Designing a minibinder against a DUF423-domain-containing protein

The target is a DUF423-domain-containing protein from Monodopsidaceae.

Target sequence: MVFQALGGISMATSVGLGAYGAHGLASRLKELEKAQIPPASTTASPHEVWSRANAYQQLHSLGLLLTPLLSQPHSKLRALAGFSFSSGIVLFSGGLYAATWTGNRQLSSGAPFGGVAFMIGWVALAVARRRPLSTPKPAL

Starting binder sequence: SPYLAYIGIAKILYEIAQDIRRGKGSREERRELRSLIKTIFTLMAGGSAHANPELGREIYQAVADAPDTDEDIEKLAAKVLKLLQEAEAEAAS

Folding the sequences together gives this model.
Amino acid sequence: MVFQALGGISMATSVGLGAYGAHGLASRLKELEKAQIPPASTTASPHEVWSRANAYQQLHSLGLLLTPLLSQPHSKLRALAGFSFSSGIVLFSGGLYAATWTGNRQLSSGAPFGGVAFMIGWVALAVARRRPLSTPKPAL
Amino acid sequence: SPYLAYIGIAKILYEIAQDIRRGKGSREERRELRSLIKTIFTLMAGGSAHANPELGREIYQAVADAPDTDEDIEKLAAKVLKLLQEAEAEAAS
């Protein structure tokens, strides 16, 4: 199942990225400081931004794992939820990681779109759980 | 490009809207899905407003103007998809 695999892989990579945030990011931030590249965010520290990206990646990797459990096979609502969670992870978490690592604020410009994609995924699952789109057999 | 994600979502919603227009599902199921589609487009409008205020306004207005019918939900989905594609093309140029 593609969304189960994506969720598992995304969760595994999130563990590695969390470890990098704890043990490797500080060295990278020193390189940016020496190059006179200011942090991408002006309202939160780079470590805070990285941790937020990591937490949301983990949460929505679980959303991907839940998608096939809470929706009917081949339903459009399953596709909606899975695609929304996946694109949310890329835009929100991926964008924040990239912006923090490079100092380039423009790489996080998609993060608000990713946040909305996360919301869409949860709303789609709420509807999919209650009312599957696939037509049940009439004799049932 | 963040518009690509929204385009992908809007394409799936357009397919759902086509099912609604074709009468697929019960009357209550179609009403719930029309509400879902409008809610999602409203979320997209809000999410776009900071980075692209014109796109946010156009999507919001399209949702507000759309009659709550099976036929008009497909027209709404097509219009929002076109707006997103135009925004993506502009951002890519």

Every structure and every verdict on binding here comes from prediction rather than experiment.

Problem: The starting binder is the first working design. True or false: the mutation P2Y changes its predicted binding very little.

Solution: False; predicted binding deteriorates sharply. P2, at the start of the binder's first helix, nestles against target residues L91, G110 and F113. The tyrosine variant cannot be placed reliably on the target, so its contacts are unknown, but the large ring may not fit where compact proline does. P2 stays.

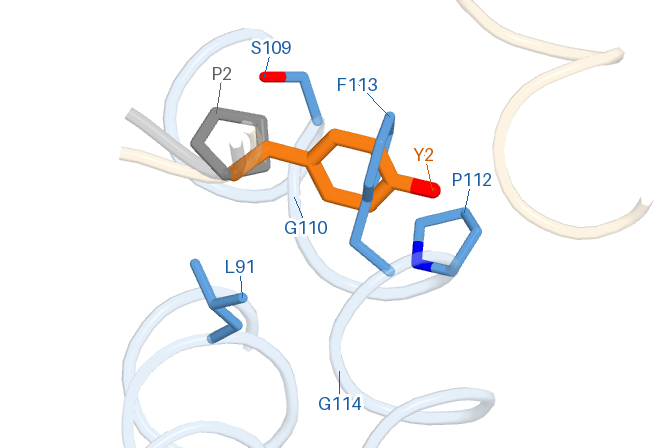
P2Y, with the old side chain in gray, the new one in orange, and target residues including L91, G110 and F113 in blue. These views use one predicted model apiece and draw its polar contacts as dashes; the description keeps to bonds found in a majority of the models.

Problem: Is E29R, in the binder's second helix, expected to strengthen binding?

Solution: Yes, predicted binding improves. E29 only grazes target R131, whereas R29 forms a hydrogen bond to the backbone of target V127. The gain comes even though R29 lies near the like charge of target R129 and binder E32 loses its salt bridge to target R130. Removing glutamate may matter as much as adding arginine. E29R joins the working design.

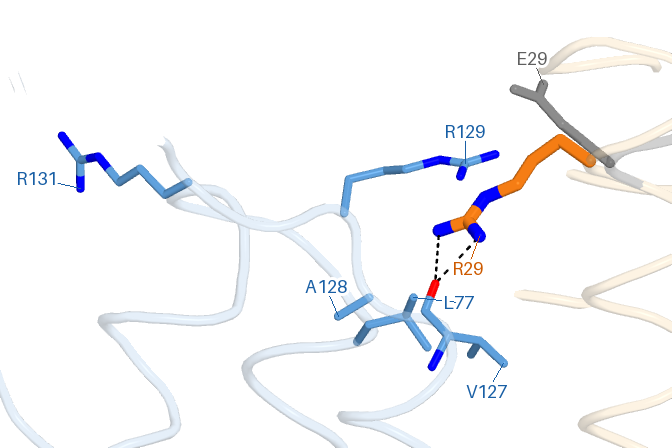
E29R beside target residues V127, R129 and R131.

Problem: Suppose Y6F and H50F are both present. Is the binder predicted to become poorer?

Solution: No, it is predicted to be far better. In the first helix, F6 lies against target F113 and V116, as Y6 does. In the second, H50 has no lasting partner, while F50 reaches target P112. Both mutations put a less polar ring beside a nonpolar surface, which plausibly helps, but their shares of the gain cannot be separated. Both are carried forward.

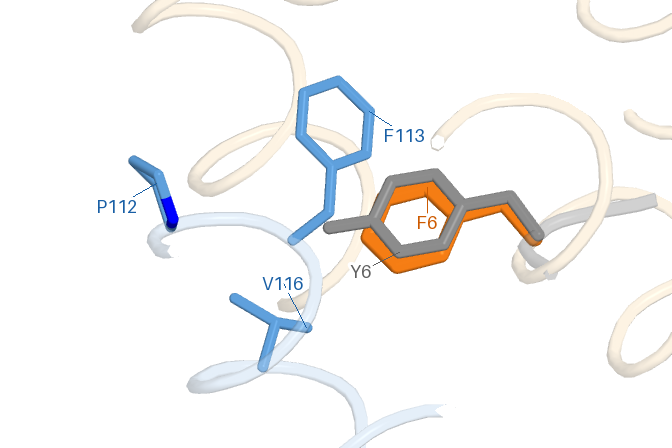
Y6F with target residues P112, F113 and V116.

Problem: True or false: compared with the working design, I40T makes little difference to modelled binding.

Solution: True. Isoleucine and threonine both rest on target I120 from the second helix. Elsewhere, binder L33 picks up target L77 and binder I12 lets go of target K76. Threonine shares isoleucine's branching next to the backbone, which may preserve the fit. The working design keeps I40.

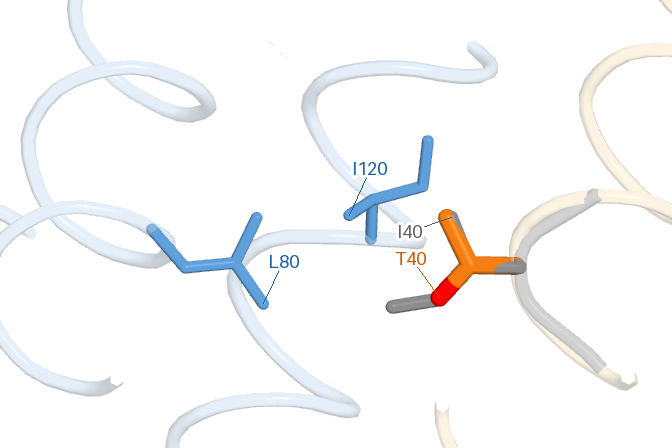
I40T near target residues L80 and I120.

Problem: Is Y3Q likely to strengthen predicted binding?

Solution: No, it is predicted to weaken it greatly. Y3, early in the first helix, leans on target F113, which Q3 hardly reaches. Binder M44 also loses contact with target I120. A flexible polar amide is probably a poor substitute for one aromatic ring meeting another. Y3 is retained.

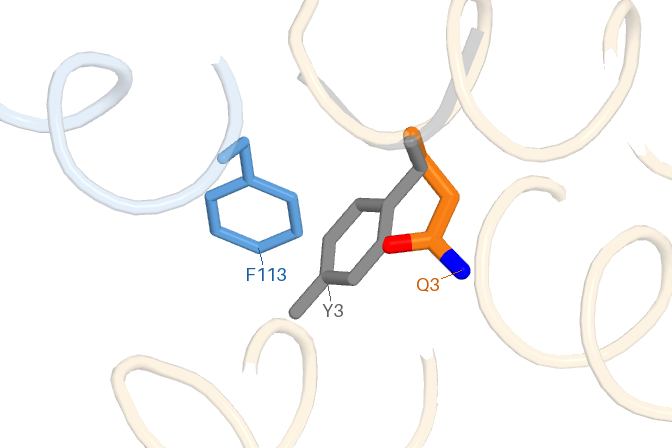
Y3Q and target residue F113.

Problem: Suppose the first helix carries F6R and D19Q. Is a poorer binder expected?

Solution: Yes, a far poorer one is predicted. In the working design, F6 sits against target F113 and V116, and D19 forms a salt bridge with target K76. The variant has no dependable modelled placement. Putting a charge on a hydrophobic patch could be responsible, as could removing a charge pair. Neither mutation is kept.

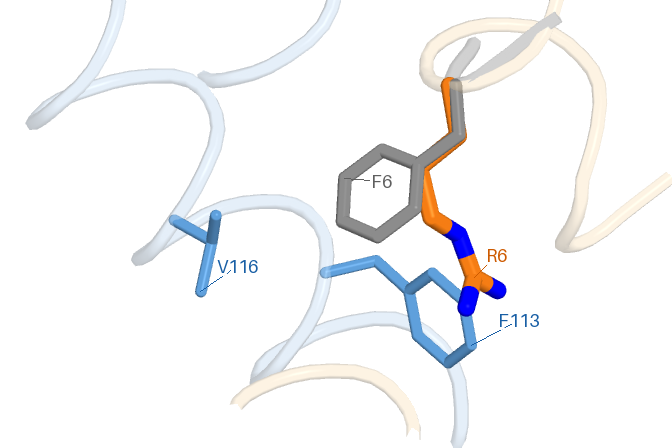
F6R with target residues F113 and V116.

Problem: True or false: R29V leaves computed binding close to that of the working design.

Solution: True. Valine gives up arginine's hydrogen bond to the backbone of target V127 and only brushes target R131 and S134, while binder L33 gains contact with target L77. That hydrogen bond therefore seems dispensable, and the earlier gain may owe more to losing glutamate. R29 remains.

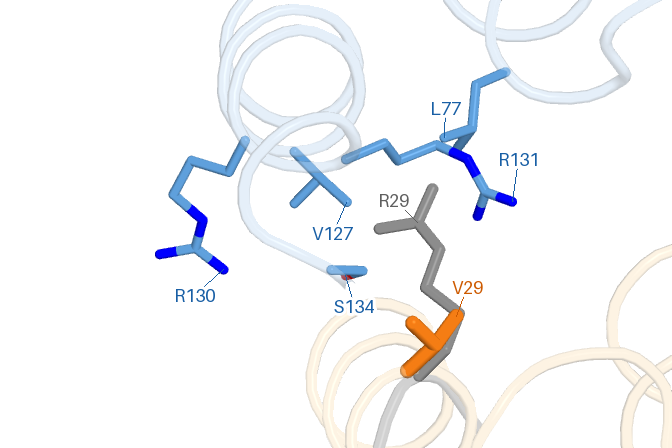
R29V among target residues including V127, R131 and S134.

Problem: Is F6I expected to tighten binding?

Solution: No, predicted binding weakens. F6 spans target F113 and V116, but I6 holds only F113. Binder P2 and I12 lose contact with target L91 and K76, respectively, although binder D19 and L33 gain some packing. Hydrophobicity alone appears insufficient at position 6, where the ring's reach may count. F6 stays.

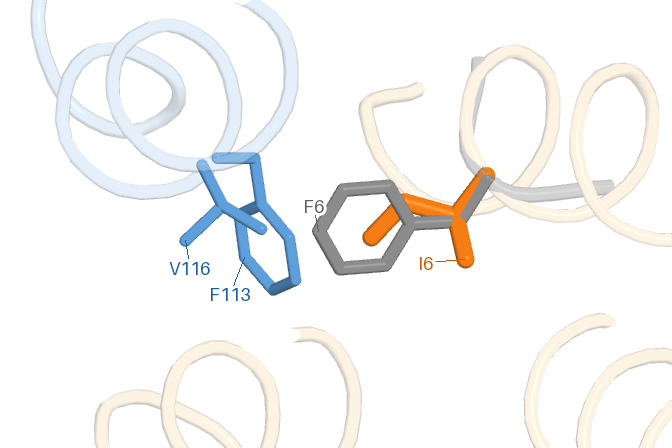
F6I beside target residues F113 and V116.

Problem: Suppose E15Q is introduced. Does predicted binding become poorer?

Solution: No, it is predicted to be about as good as before. E15, in the first helix, lies against target K76 without forming a salt bridge, and the similarly sized glutamine does the same. The charge seems unnecessary in this setting. The working design keeps E15.

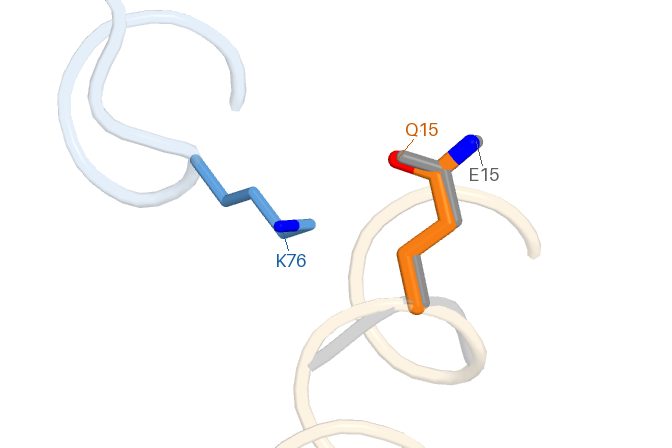
E15Q and target residue K76.

Problem: True or false: R27E has very little effect on modelled binding.

Solution: False; modelled binding improves. Neither arginine nor glutamate at this second-helix position makes a persistent contact with the target, so the contacts do not explain the gain. A longer-range charge effect is conceivable, since the target carries several basic residues around the site. R27E enters the working design.

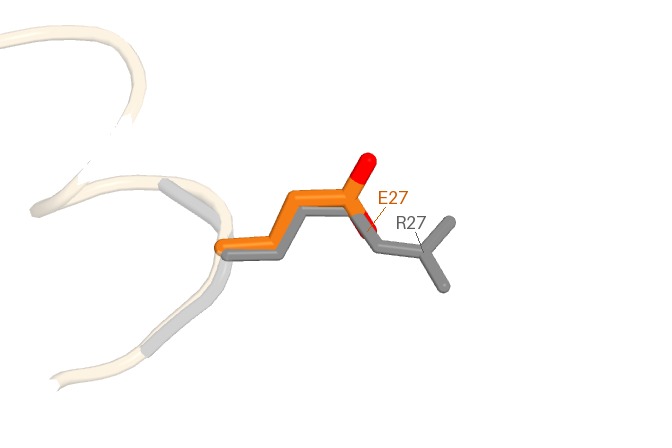
R27E on the binder, with no target residue near enough to be drawn.

Problem: Are E32I and L43S together likely to strengthen predicted binding?

Solution: No, they are predicted to weaken it severely. Both lie in the second helix. I32 touches target V127, as E32 does, but S43 gives up leucine's packing against target M119 and only skims target V116. Binder R29 and M44 also lose their packing with target R129 and I120, respectively. The small, polar serine is the likelier culprit, though this round does not isolate it. Both mutations are dropped.

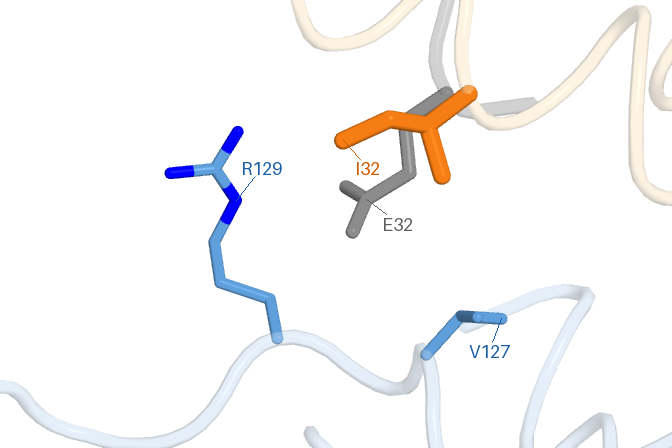
E32I with target residues V127 and R129.

Problem: Suppose D19F is present. Is the binder expected to be poorer?

Solution: Yes, a poorer one is predicted. The salt bridge from D19 to target K76 disappears, and the phenylalanine finds no regular partner. Binder E15 pairs with K76 instead, apparently without making up the loss. D19 is retained.

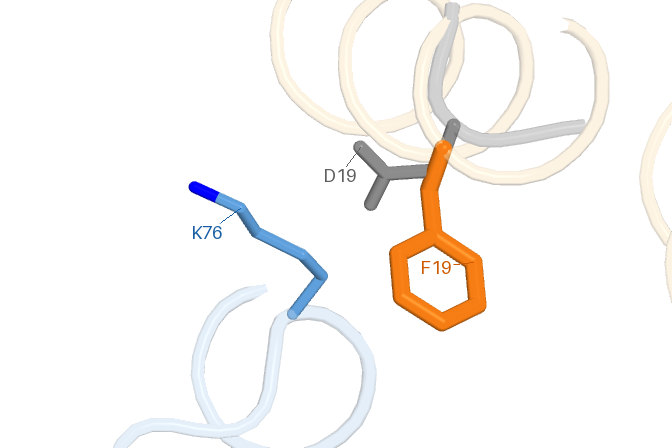
D19F and target residue K76.

Problem: True or false: I40L scarcely changes predicted binding.

Solution: False; predicted binding deteriorates. L40 keeps isoleucine's contact with target I120 and adds target V123, and binder I9 gains target A117. However, binder L36 loses V123, and binder E32 loses target V127. Leucine branches farther from the backbone than isoleucine or threonine and may disturb its neighbors' packing. I40 stays.

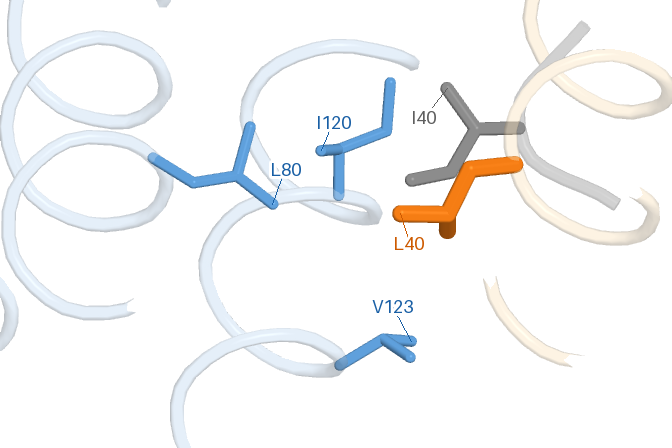
I40L near target residues L80, I120 and V123.

Problem: Is A51F expected to make binding stronger?

Solution: No, modelled binding is much weaker. A51, in the second helix, already touches target F113. F51 touches both F113 and target P112, while binder I12 loses contact with target K76. The bulky ring may shift how the binder sits, although the contacts alone hardly explain so large a decline. A51 is kept.

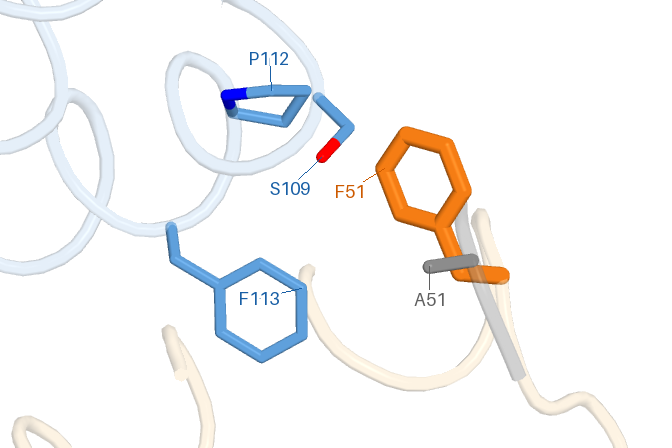
A51F with target residues S109, P112 and F113.

Problem: Suppose the second helix carries R29E and G47A. Does predicted binding suffer?

Solution: Yes, the binder is predicted to be far poorer. Position 29 loses its hydrogen bond to target V127 and its packing against target R129. Binder E32 trades V127 for a salt bridge with target R130, and binder I12 leaves target K76. Meanwhile, A47 presses on target F113 and V116, which glycine only grazes. Undoing E29R probably hurts, and the added methyl group may crowd a close approach, but its own effect is unknown. Neither mutation is adopted.

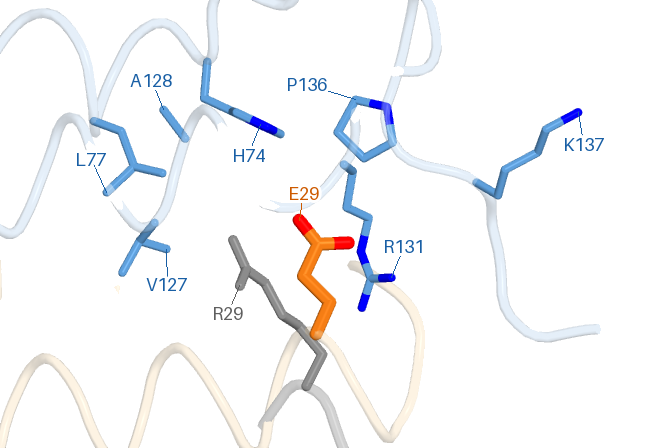
R29E among target residues including L77, V127 and R131.

Problem: True or false: with F50V, computed binding stays much as it is.

Solution: True. Valine meets target P112 just as phenylalanine does, although binder A51 loses contact with target F113. An aromatic ring does not seem essential at position 50. With no clear gain, the working design keeps F50.

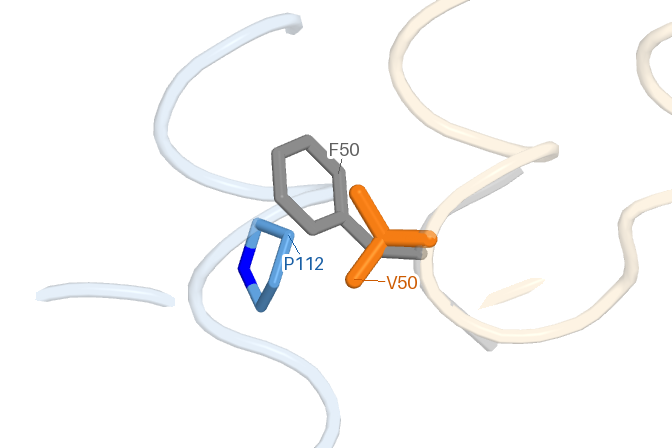
F50V and target residue P112.

Problem: Is F50L likely to improve predicted binding?

Solution: No, it is predicted to be roughly neutral. Leucine also preserves the contact with target P112. This loop proline appears to accept nonpolar partners of quite different shapes. F50 again remains.

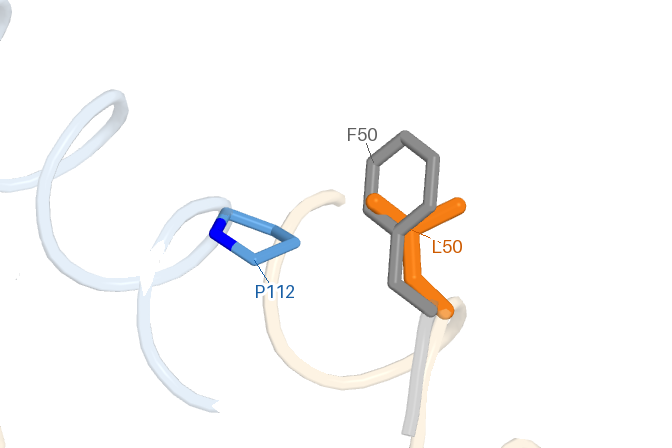
F50L beside target residue P112.

Problem: Suppose R29M is combined with I40L. Is a poorer binder predicted?

Solution: Yes, predicted binding declines. M29 lies against target R131 and P132, replacing arginine's contacts with target V127 and R129. L40 again reaches target V123 as well as I120, while binder L36 and E32 lose V123 and V127, respectively. Since I40L is unfavorable alone, it may account for the result without any harm from methionine. The working design is unchanged.

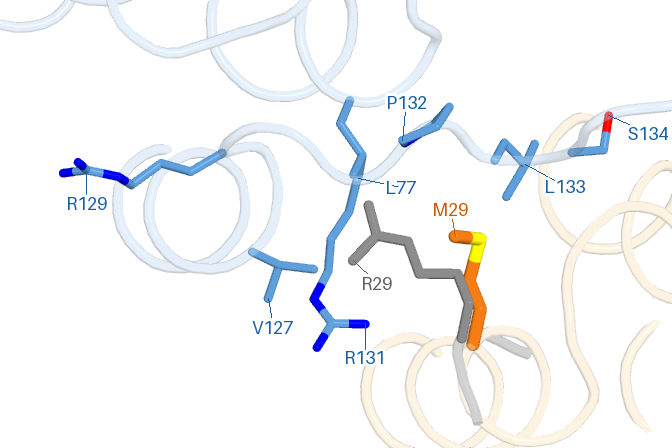
R29M with target residues including V127, R129, R131 and P132.

Problem: True or false: F6Y together with D19N alters modelled binding very little.

Solution: False; modelled binding deteriorates greatly. Y6 keeps the contacts with target F113 and V116 and adds a hydrogen bond to the F113 backbone. N19 loses the salt bridge and only skims target K76, which pairs with binder E15 instead. The new hydrogen bond may not repay the cost of taking a hydroxyl out of water, and the lost charge pair may hurt too. This round cannot divide the blame, and neither mutation is kept.

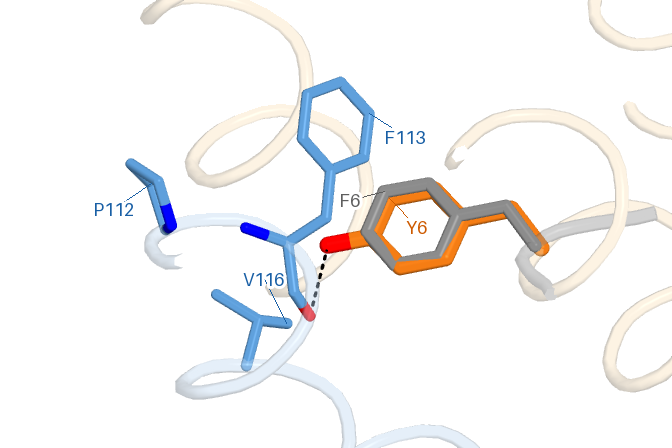
F6Y near target residues P112, F113 and V116.

The best design overall carries Y6F, R27E, E29R and H50F. It is predicted to bind far better than the starting binder, and its interface is modelled with confidence.

Final binder sequence: SPYLAFIGIAKILYEIAQDIRRGKGSEERRRELRSLIKTIFTLMAGGSAFANPELGREIYQAVADAPDTDEDIEKLAAKVLKLLQEAEAEAAS

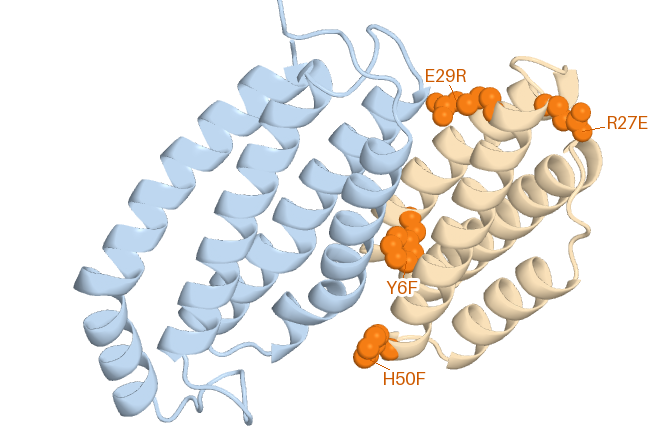
The whole final complex, with the target in pale blue, the binder in pale orange, and side chains that differ from the start as orange spheres.

For this target, the predictions favor a largely hydrophobic face spread over two binder helices. The region around target F113 appears especially demanding. It prefers compact residues at binder positions 2 and 51, an aromatic ring at 3, and phenylalanine at 6, where the ring also reaches target V116. Binder position 50 is more forgiving, with phenylalanine, leucine and valine serving about equally against target P112.

In the middle of the interface, binder I40 and M44 meet target I120, and binder L43 meets target M119. The predictions favor isoleucine or threonine at 40 and, less certainly, a sizable nonpolar side chain at 43. Binder I9, I12, L13, I16 and L36 add further packing, though no mutation tests them. Among the charged positions, the predictions favor aspartate at binder position 19 to pair with target K76, arginine or valine over glutamate at 29, and glutamate over arginine at 27, despite its lack of direct contact.

The changes to avoid are large rings at binder positions 2 and 51, loss of the rings at 3 and 6, leucine at 40, and loss of the aspartate at 19. Polar groups at 6 or 43 and a side chain at 47 are also suspect, although they appear only in combined mutations. An added contact is no guarantee of better predicted binding, particularly when neighboring residues lose theirs.